A nanobody against a HicA family toxin

The surface this nanobody covers is made of strands and neighbouring loops, with a helix at one edge, and it mixes hydrophobic side chains with charged ones. It belongs to a Synergistota toxin of the HicA family, part of a type II toxin-antitoxin system. Every structure and binding outcome here is computed, and none has been measured.

Target sequence: MKYTYPDRAEGDTINKKEIVKILKKAGWIETDLGNGSHIVFIHPVTKGRTVVPSNKGKDIPKGTLAAIRRQTGIDEIR

Starting nanobody: EVQLVESGGGLVQPGGSLRLSCVGSGRTVNDYDMGWYRQAPGQEPEFLARITTRGSTKYADSVKGRFTISRDLAKSTVYLQMDYLKPEDTAVYYCNAQSKADQSFAWGQGTQVTVSS

The predicted pose of the binder on its target:
């Protein structure tokens, strides 16, 4: 079943909390492998790895969002 | 290359017990924090238990008191003893290895546990 992402206000950049929610719904597991600057997620089926910045209150760079999309296949992370 | 192979899954009645095994290649069980996760269809994956390289254990609240993680370094094996099983414990169970030293990780292929009357 495909995860249905809750609507975001038009024009808003996706934030860390939204990314983490989407990742968990898609089966990604938060680990302690990261550090204070980033959070490492891993997936038991795909064996994949992706990294989400811990930039509290800051926008996530567009290049970082693109990397997460590439690593996870989740188009909603924009 | 780290390789993990789970075994011991199967069909069990509610209230029953099952012991899962995870054999790790080489020194994996010695040098990695080892853990168990599970995923039921349509559900998020769930952390269950972890045992560190020093032997410290941690459990999810949902299984504390019913599940026990342990290891036998001589056999390169990590175990998950599961007691008082409930239908809600039905899932694919995965063994996991993680190293903070180099951020490496590995998963087993998974073993099915089905709890049904």
């Amino acid at each position: 079943m495909k995860y249905t992402y809750p609507d975001r206000a038009e024009g808003d950049t996706i934030n860390k909390k939204e990314i983490v929610k989407i990742l968990k719904k898609a089966g990604w597991i938060e680990t302690d492998l990261g550090n204070g600057s980033h959070i490492v997620f891993i997936h038991p089926v795909t064996k994949g790895r992706t990294v989400v910045p811990s930039n509290k209150g800051k926008d996530i760079p567009k290049g970082t969002l693109a990397a997460i999309r590439r690593q996870t296949g989740i188009d909603e992370i924009r | 290359e780290v390789q993990l192979v789970e075994s011991g899954g199967g069909l069990v009645q509610p209230g029953g017990s099952l012991r899962l095994s995870c054999v790790g290649s080489g020194r994996t069980v010695n040098d990695y924090d080892m853990g168990w996760y599970r995923q039921a269809p349509g559900q998020e994956p769930e952390f269950l238990a972890r045992i560190t390289t020093r032997g410290s254990t941690k459990y999810a609240d949902s299984v504390k008191g019913r599940f026990t993680i342990s290891r036998d370094l001589a056999k390169s094996t990590v175990y998950l003893q599961m007691d008082y099983l409930k239908p809600e414990d039905t899932a694919v169970y995965y063994c996991n290895a993680q190293s903070k030293a180099d951020q490496s990780f590995a998963w087993g292929q998974g073993t099915q546990v089905t709890v049904s009357s």

Residues are numbered sequentially along each chain, not by an antibody scheme. In the starting model, the binder's CDR3 lies across the target's T31 to L33 and reaches I42, K47 and R49. Framework residues cover the target's K24, G27, I29 and I42 to P44. All mutations are in the binder, and each variant is made from the running best, initially the starting design.

1. D33N and Q98G come first. The binder's D33, in CDR1, has no steady target contact, while Q98, in CDR3, rests against the target's T31 and L33. The pair is predicted to weaken binding greatly, and no reliable binding pose emerges. Glycine removes the contacting side chain and loosens the backbone, a plausible cause, though D33N could contribute.

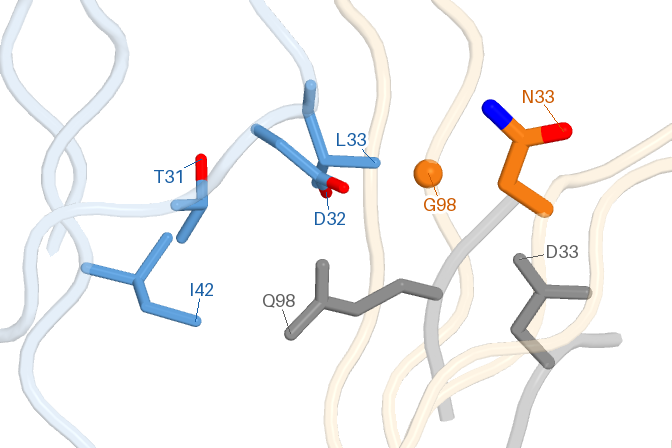
Q98G and D33N near target T31, D32, L33 and I42, with old side chains gray, new ones orange and target residues blue. The close-ups each come from a single predicted structure, whose polar contacts are dashed; a bond that most other predictions lack is treated as absent in the text.

2. K100L replaces a CDR3 lysine that hydrogen-bonds to the backbone of target D32, and F105W enlarges a CDR3 ring lying against target I42, K47 and R49. This variant underperforms badly in silico, leaving its placement uncertain. Leucine's side chain cannot hydrogen-bond, and tryptophan may be too large for the site.

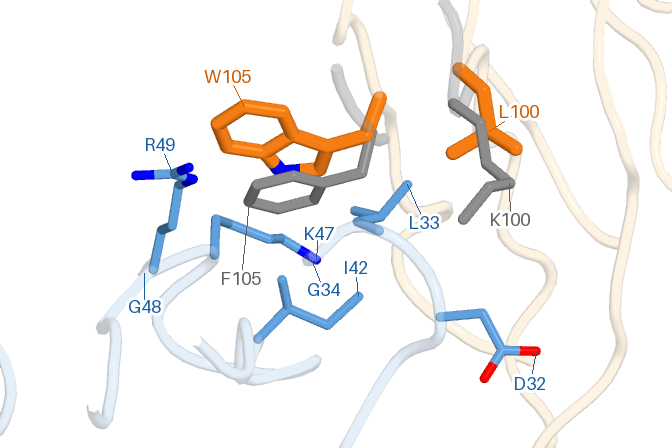
F105W and K100L laid onto the earlier pose, with target D32, I42, K47 and R49.

3. K100H changes the same lysine, while S104T adds a methyl group to a CDR3 serine that only grazes target L33. Predicted binding is far weaker, with no trustworthy pose. Histidine can donate a hydrogen bond, but it is shorter and mostly uncharged, so it may not replace lysine beside the D32 backbone.

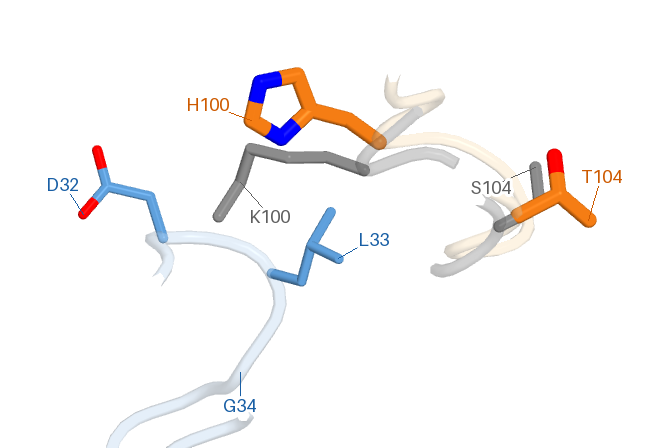
K100H and S104T laid onto the earlier pose, with target D32, L33 and G34.

4. R50F alters the CDR2 arginine that forms a salt bridge with target D32, and F105Q alters the ring against target I42, K47 and R49. Together they are predicted to weaken binding sharply. The complex is too uncertain to read, but giving up either a charge pair or a broad hydrophobic contact could be costly.

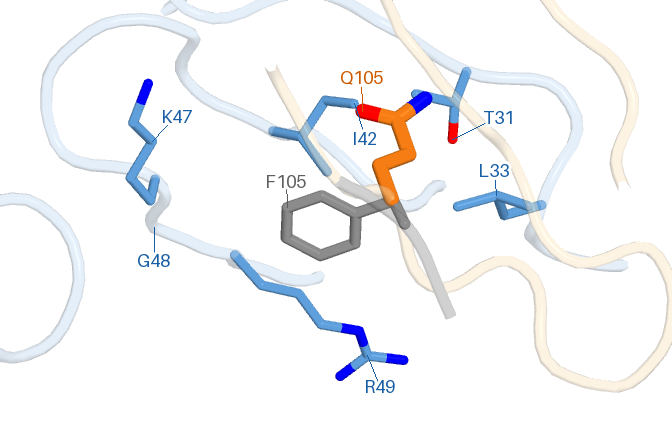
F105Q laid onto the earlier pose, with target I42, K47 and R49.

5. N96F puts a ring where a CDR3 asparagine brushes target I42, and K100I replaces the hydrogen-bond donor to the target's D32 backbone. In silico, the variant falls far below the running best and has no dependable pose. Isoleucine offers no side-chain donor, and phenylalanine may crowd position 96. A hydrophobic neighbour does not guarantee room for a ring.

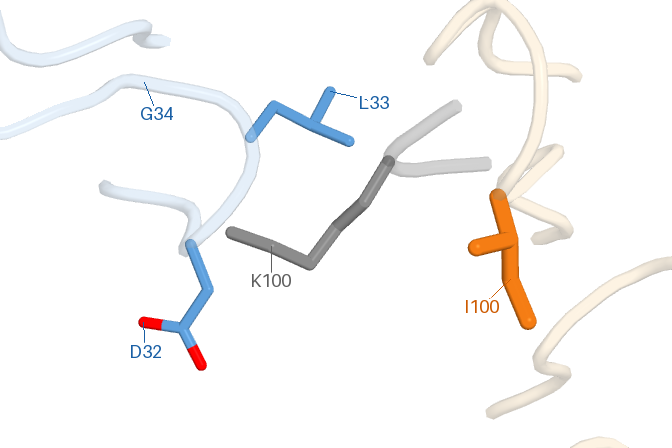
K100I laid onto the earlier pose, with target D32, L33 and G34.

6. The binder's Q103, in CDR3, hydrogen-bonds to target R49 and to the L33 backbone, and S104 lightly touches L33. Mutating them to Q103L and S104Q is predicted to weaken binding severely. Without a credible pose, the effects of a branched hydrophobe at 103 and a longer side chain at 104 cannot be separated.

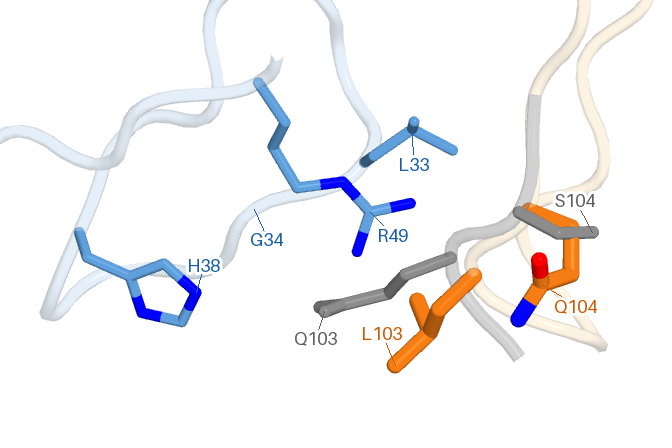
Q103L and S104Q near target L33, G34, H38 and R49.

7. N96Y replaces the asparagine at the edge of target I42, and Q98P replaces the glutamine against target T31 and L33. The variant underperforms by a wide margin in silico, and its position on the target is unresolved. Proline may distort CDR3 while reducing contact, and tyrosine raises the same crowding concern as phenylalanine.

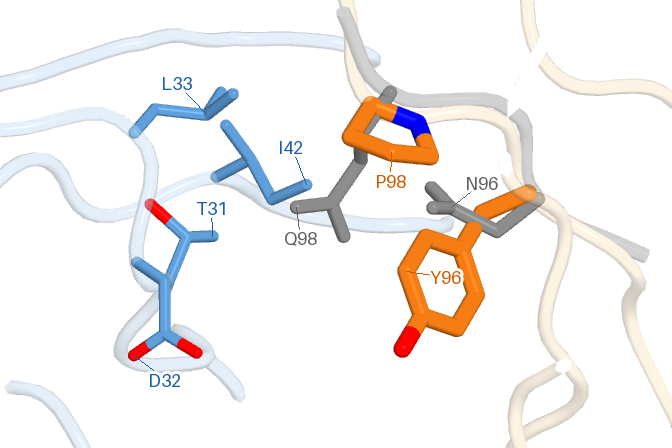
Q98P and N96Y laid onto the earlier pose, with target T31, L33 and I42.

8. R54G removes a CDR2 side chain with no steady target contact, and Q103M replaces the glutamine bonded to target L33 and R49. Predicted binding is about unchanged, so the starting design remains the running best. G54 also stays clear, while M103 lies against L33 and keeps a hydrogen bond to R49 involving backbone. The glutamine's amide therefore seems dispensable, perhaps because hydrophobic contact makes up for it.

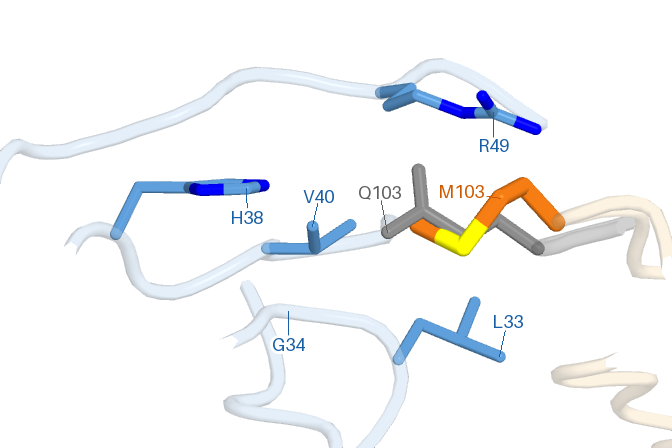
Q103M near target L33, G34, H38, V40 and R49.

9. R50Y changes the salt-bridge partner of target D32, and S99D adds an acid at a CDR3 position that skims target L33. The computed result is much weaker binding, with no convincing pose. Both mutations make the binder more negative, which may be unfavorable near the acidic D32.

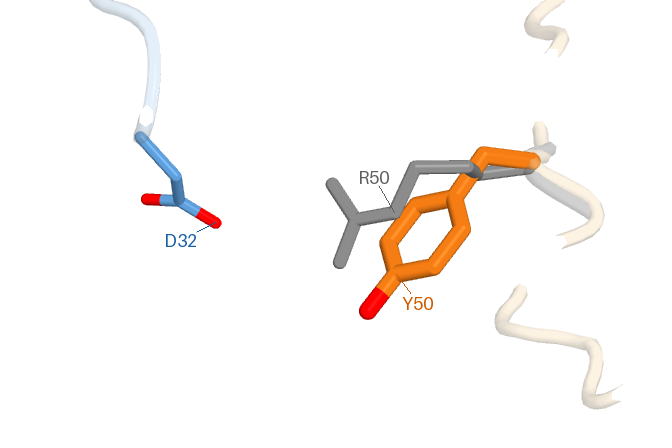
R50Y laid onto the earlier pose, with target D32.

10. R50S shortens the arginine paired with target D32, while Q98R introduces an arginine at the contact with target T31 and L33. This combination underperforms heavily in silico and cannot be placed reliably. Moving a positive charge need not preserve its role, since the new arginine may miss D32 or fit poorly against L33.

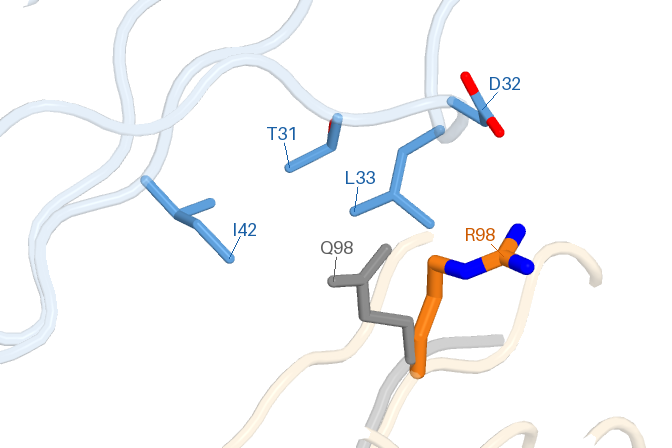
Q98R laid onto the earlier pose, with target T31, D32, L33 and I42.

11. S99G trims the serine beside target L33, and F105D puts an acid in place of the ring against target I42, K47 and R49. The mutations are predicted to weaken binding greatly, and no clear pose remains. Aspartate might look suited to lysine and arginine, but their long side chains also offer hydrophobic surface, which a ring probably uses better.

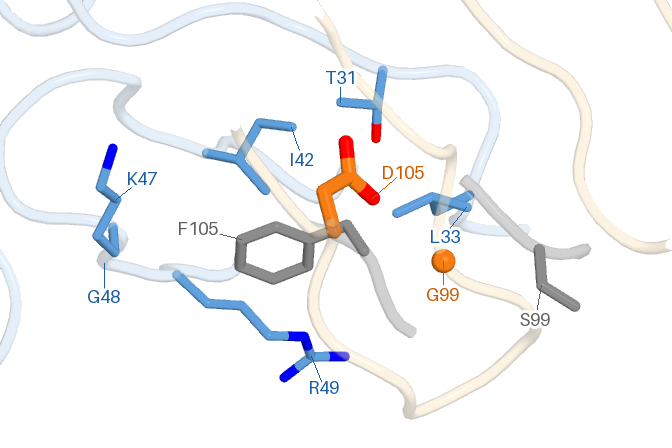
F105D and S99G laid onto the earlier pose, with target L33, I42, K47 and R49.

12. T28N changes a CDR1 residue with no steady target contact, and Q103A cuts back the glutamine bonded to target L33 and R49. The variant outperforms the starting design in silico and becomes the running best, so both mutations carry forward. N28 makes no steady contact, A103 only brushes L33 and R49, and the binder's framework P45 gains contact with target P44. A smaller residue may let the binder settle differently, although neither mutation is tested alone.

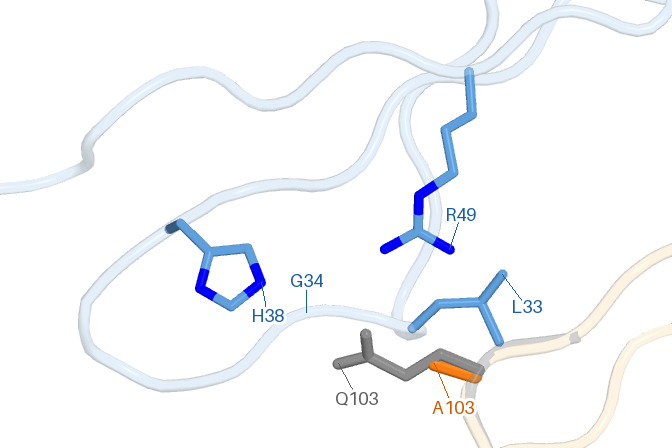
Q103A near target L33, G34, H38 and R49.

13. K100L and S104R are made on this new background, where K100 only lightly touches target D32 and L33, and S104 grazes L33. Predicted binding drops steeply, with no reliable pose. Such faint contacts do not explain the loss, so these positions may also help shape CDR3.

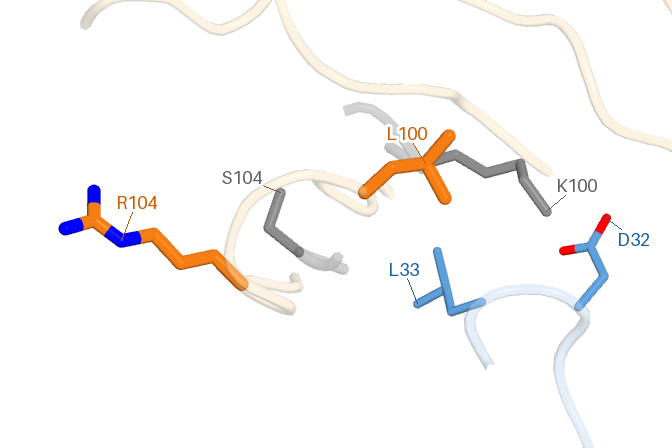
K100L and S104R near target D32 and L33.

14. S99L and K100L place leucines at neighbouring positions, both in slight contact with target L33 and the second also with D32. The pair underperforms markedly in silico, and the binder's placement is again uncertain. Adding hydrophobic surface near L33 is evidently not enough, and the recurring loss of lysine is one suspect.

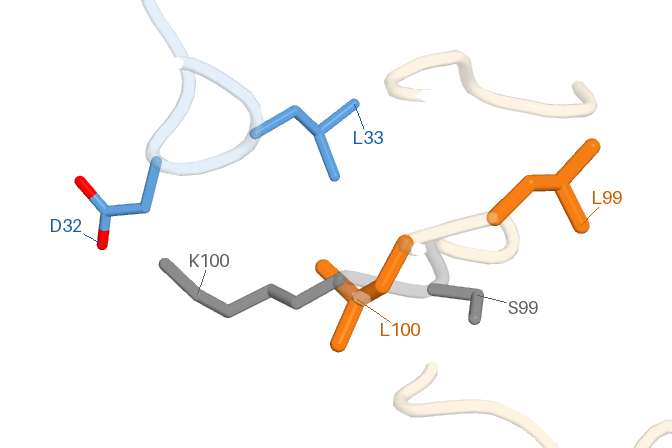
K100L and S99L laid onto the earlier pose, with target D32 and L33.

15. S99P and S104G replace two serines that each skim target L33. They are predicted to weaken binding drastically, leaving no interpretable pose. Little direct contact is at stake, but proline restricts the backbone and glycine frees it, so an altered CDR3 shape is a reasonable guess.

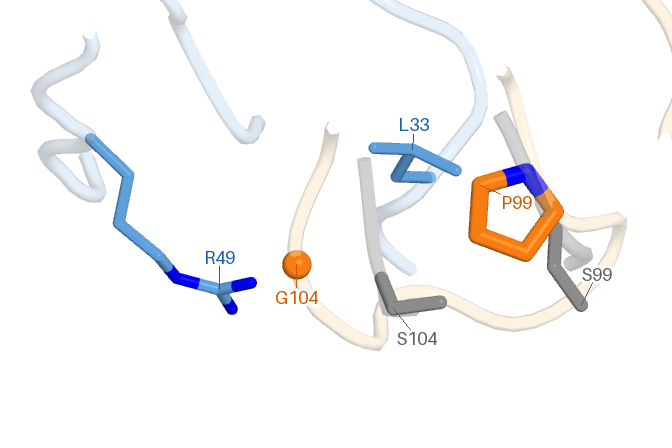
S99P and S104G laid onto the earlier pose, with target L33 and R49.

16. N30G changes a CDR1 residue without steady target contact, and S99R lengthens the serine at the edge of target L33. The pair is predicted to strengthen binding, and both mutations join the running best. G30 stays clear and R99 still only grazes L33, but the binder's K100 now hydrogen-bonds to the backbone of target G34 as well as D32. The benefit may be indirect, through better positioning of that lysine, and cannot be assigned to either mutation.

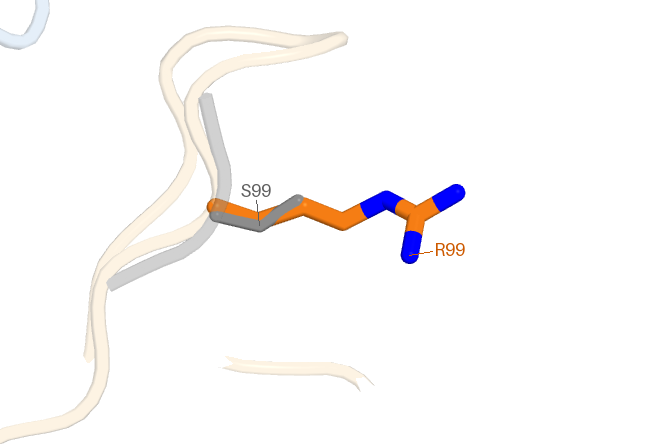
S99R, with no target residue close enough to be drawn.

17. Q98I replaces the glutamine against target T31 and L33, and K100L replaces the lysine bonded to the target's D32 and G34 backbone. The variant falls far short of the running best in silico, and the pose shifts. I98 now meets target P44, while L100 touches T31 and forms a backbone-to-backbone hydrogen bond with D32. The binder loses the A103 bond to R49, the F105 contact with L33 and the W107 contact with I29. The original pair probably helps keep the whole interface aligned.

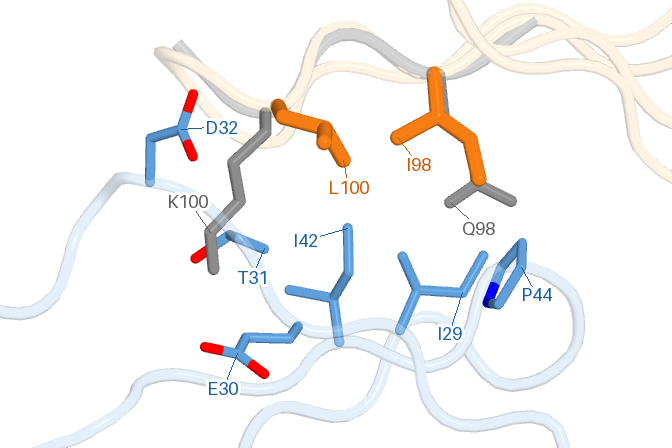
K100L and Q98I with the old binder laid onto the new pose, near target T31, D32, I42 and P44.

18. Q98S shortens the glutamine against target T31 and L33, and F105W enlarges the ring that now contacts target L33, I42, K47 and R49. Predicted binding is much weaker, with no dependable pose. Serine may be too short and tryptophan too bulky, though either alone could be responsible.

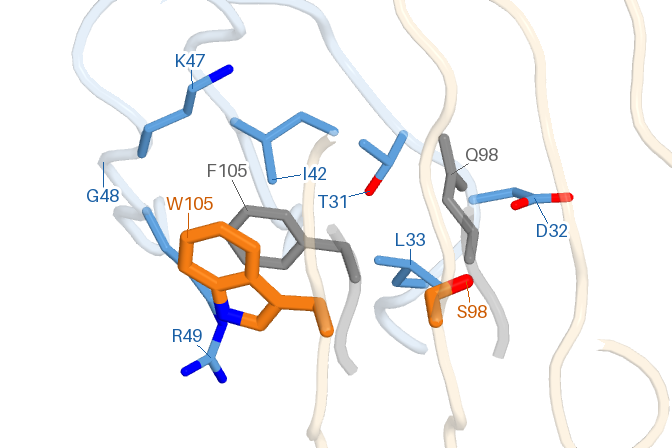
F105W and Q98S near target T31, L33, I42, K47 and R49.

The best design overall is variant 16, carrying T28N, N30G, S99R and Q103A. It far outperforms the starting design in silico, and its modelled interface is moderately confident.

Final nanobody: EVQLVESGGGLVQPGGSLRLSCVGSGRNVGDYDMGWYRQAPGQEPEFLARITTRGSTKYADSVKGRFTISRDLAKSTVYLQMDYLKPEDTAVYYCNAQRKADASFAWGQGTQVTVSS

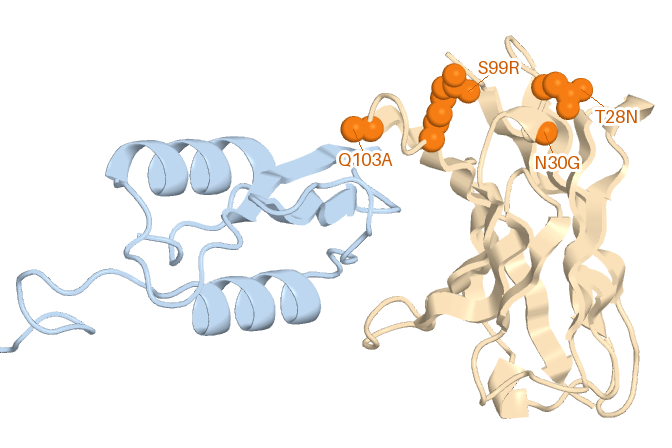
The whole final complex, with the target pale blue, the binder pale orange and side chains that differ from the start as orange spheres.

The predictions favor a binder that covers this target's hydrophobic surface and hydrogen-bonds to its exposed backbone. In the framework, W107 spans target I29, I42 to P44 and K47, and bonds to the H43 backbone. Binder Y37, E44, P45, Y94 and G108 complete that footprint, though none of these framework positions is varied here.

In CDR3, the predictions favor glutamine at 98 against target T31 and L33, lysine at 100 to reach the D32 and G34 backbone, and phenylalanine at 105 against L33, I42, K47 and R49. Small alanine suits 103, keeping a backbone-mediated bond to R49, and arginine is accommodated at 99. Keeping R50 is also favored, although its salt bridge is not among the final contacts.

The changes to avoid are hydrophobic replacements for K100, polar or larger replacements for F105, aromatic rings at 96, and substitutions for Q98 or S104. Because every mutation comes in a pair, these preferences rest on recurring patterns rather than isolated effects.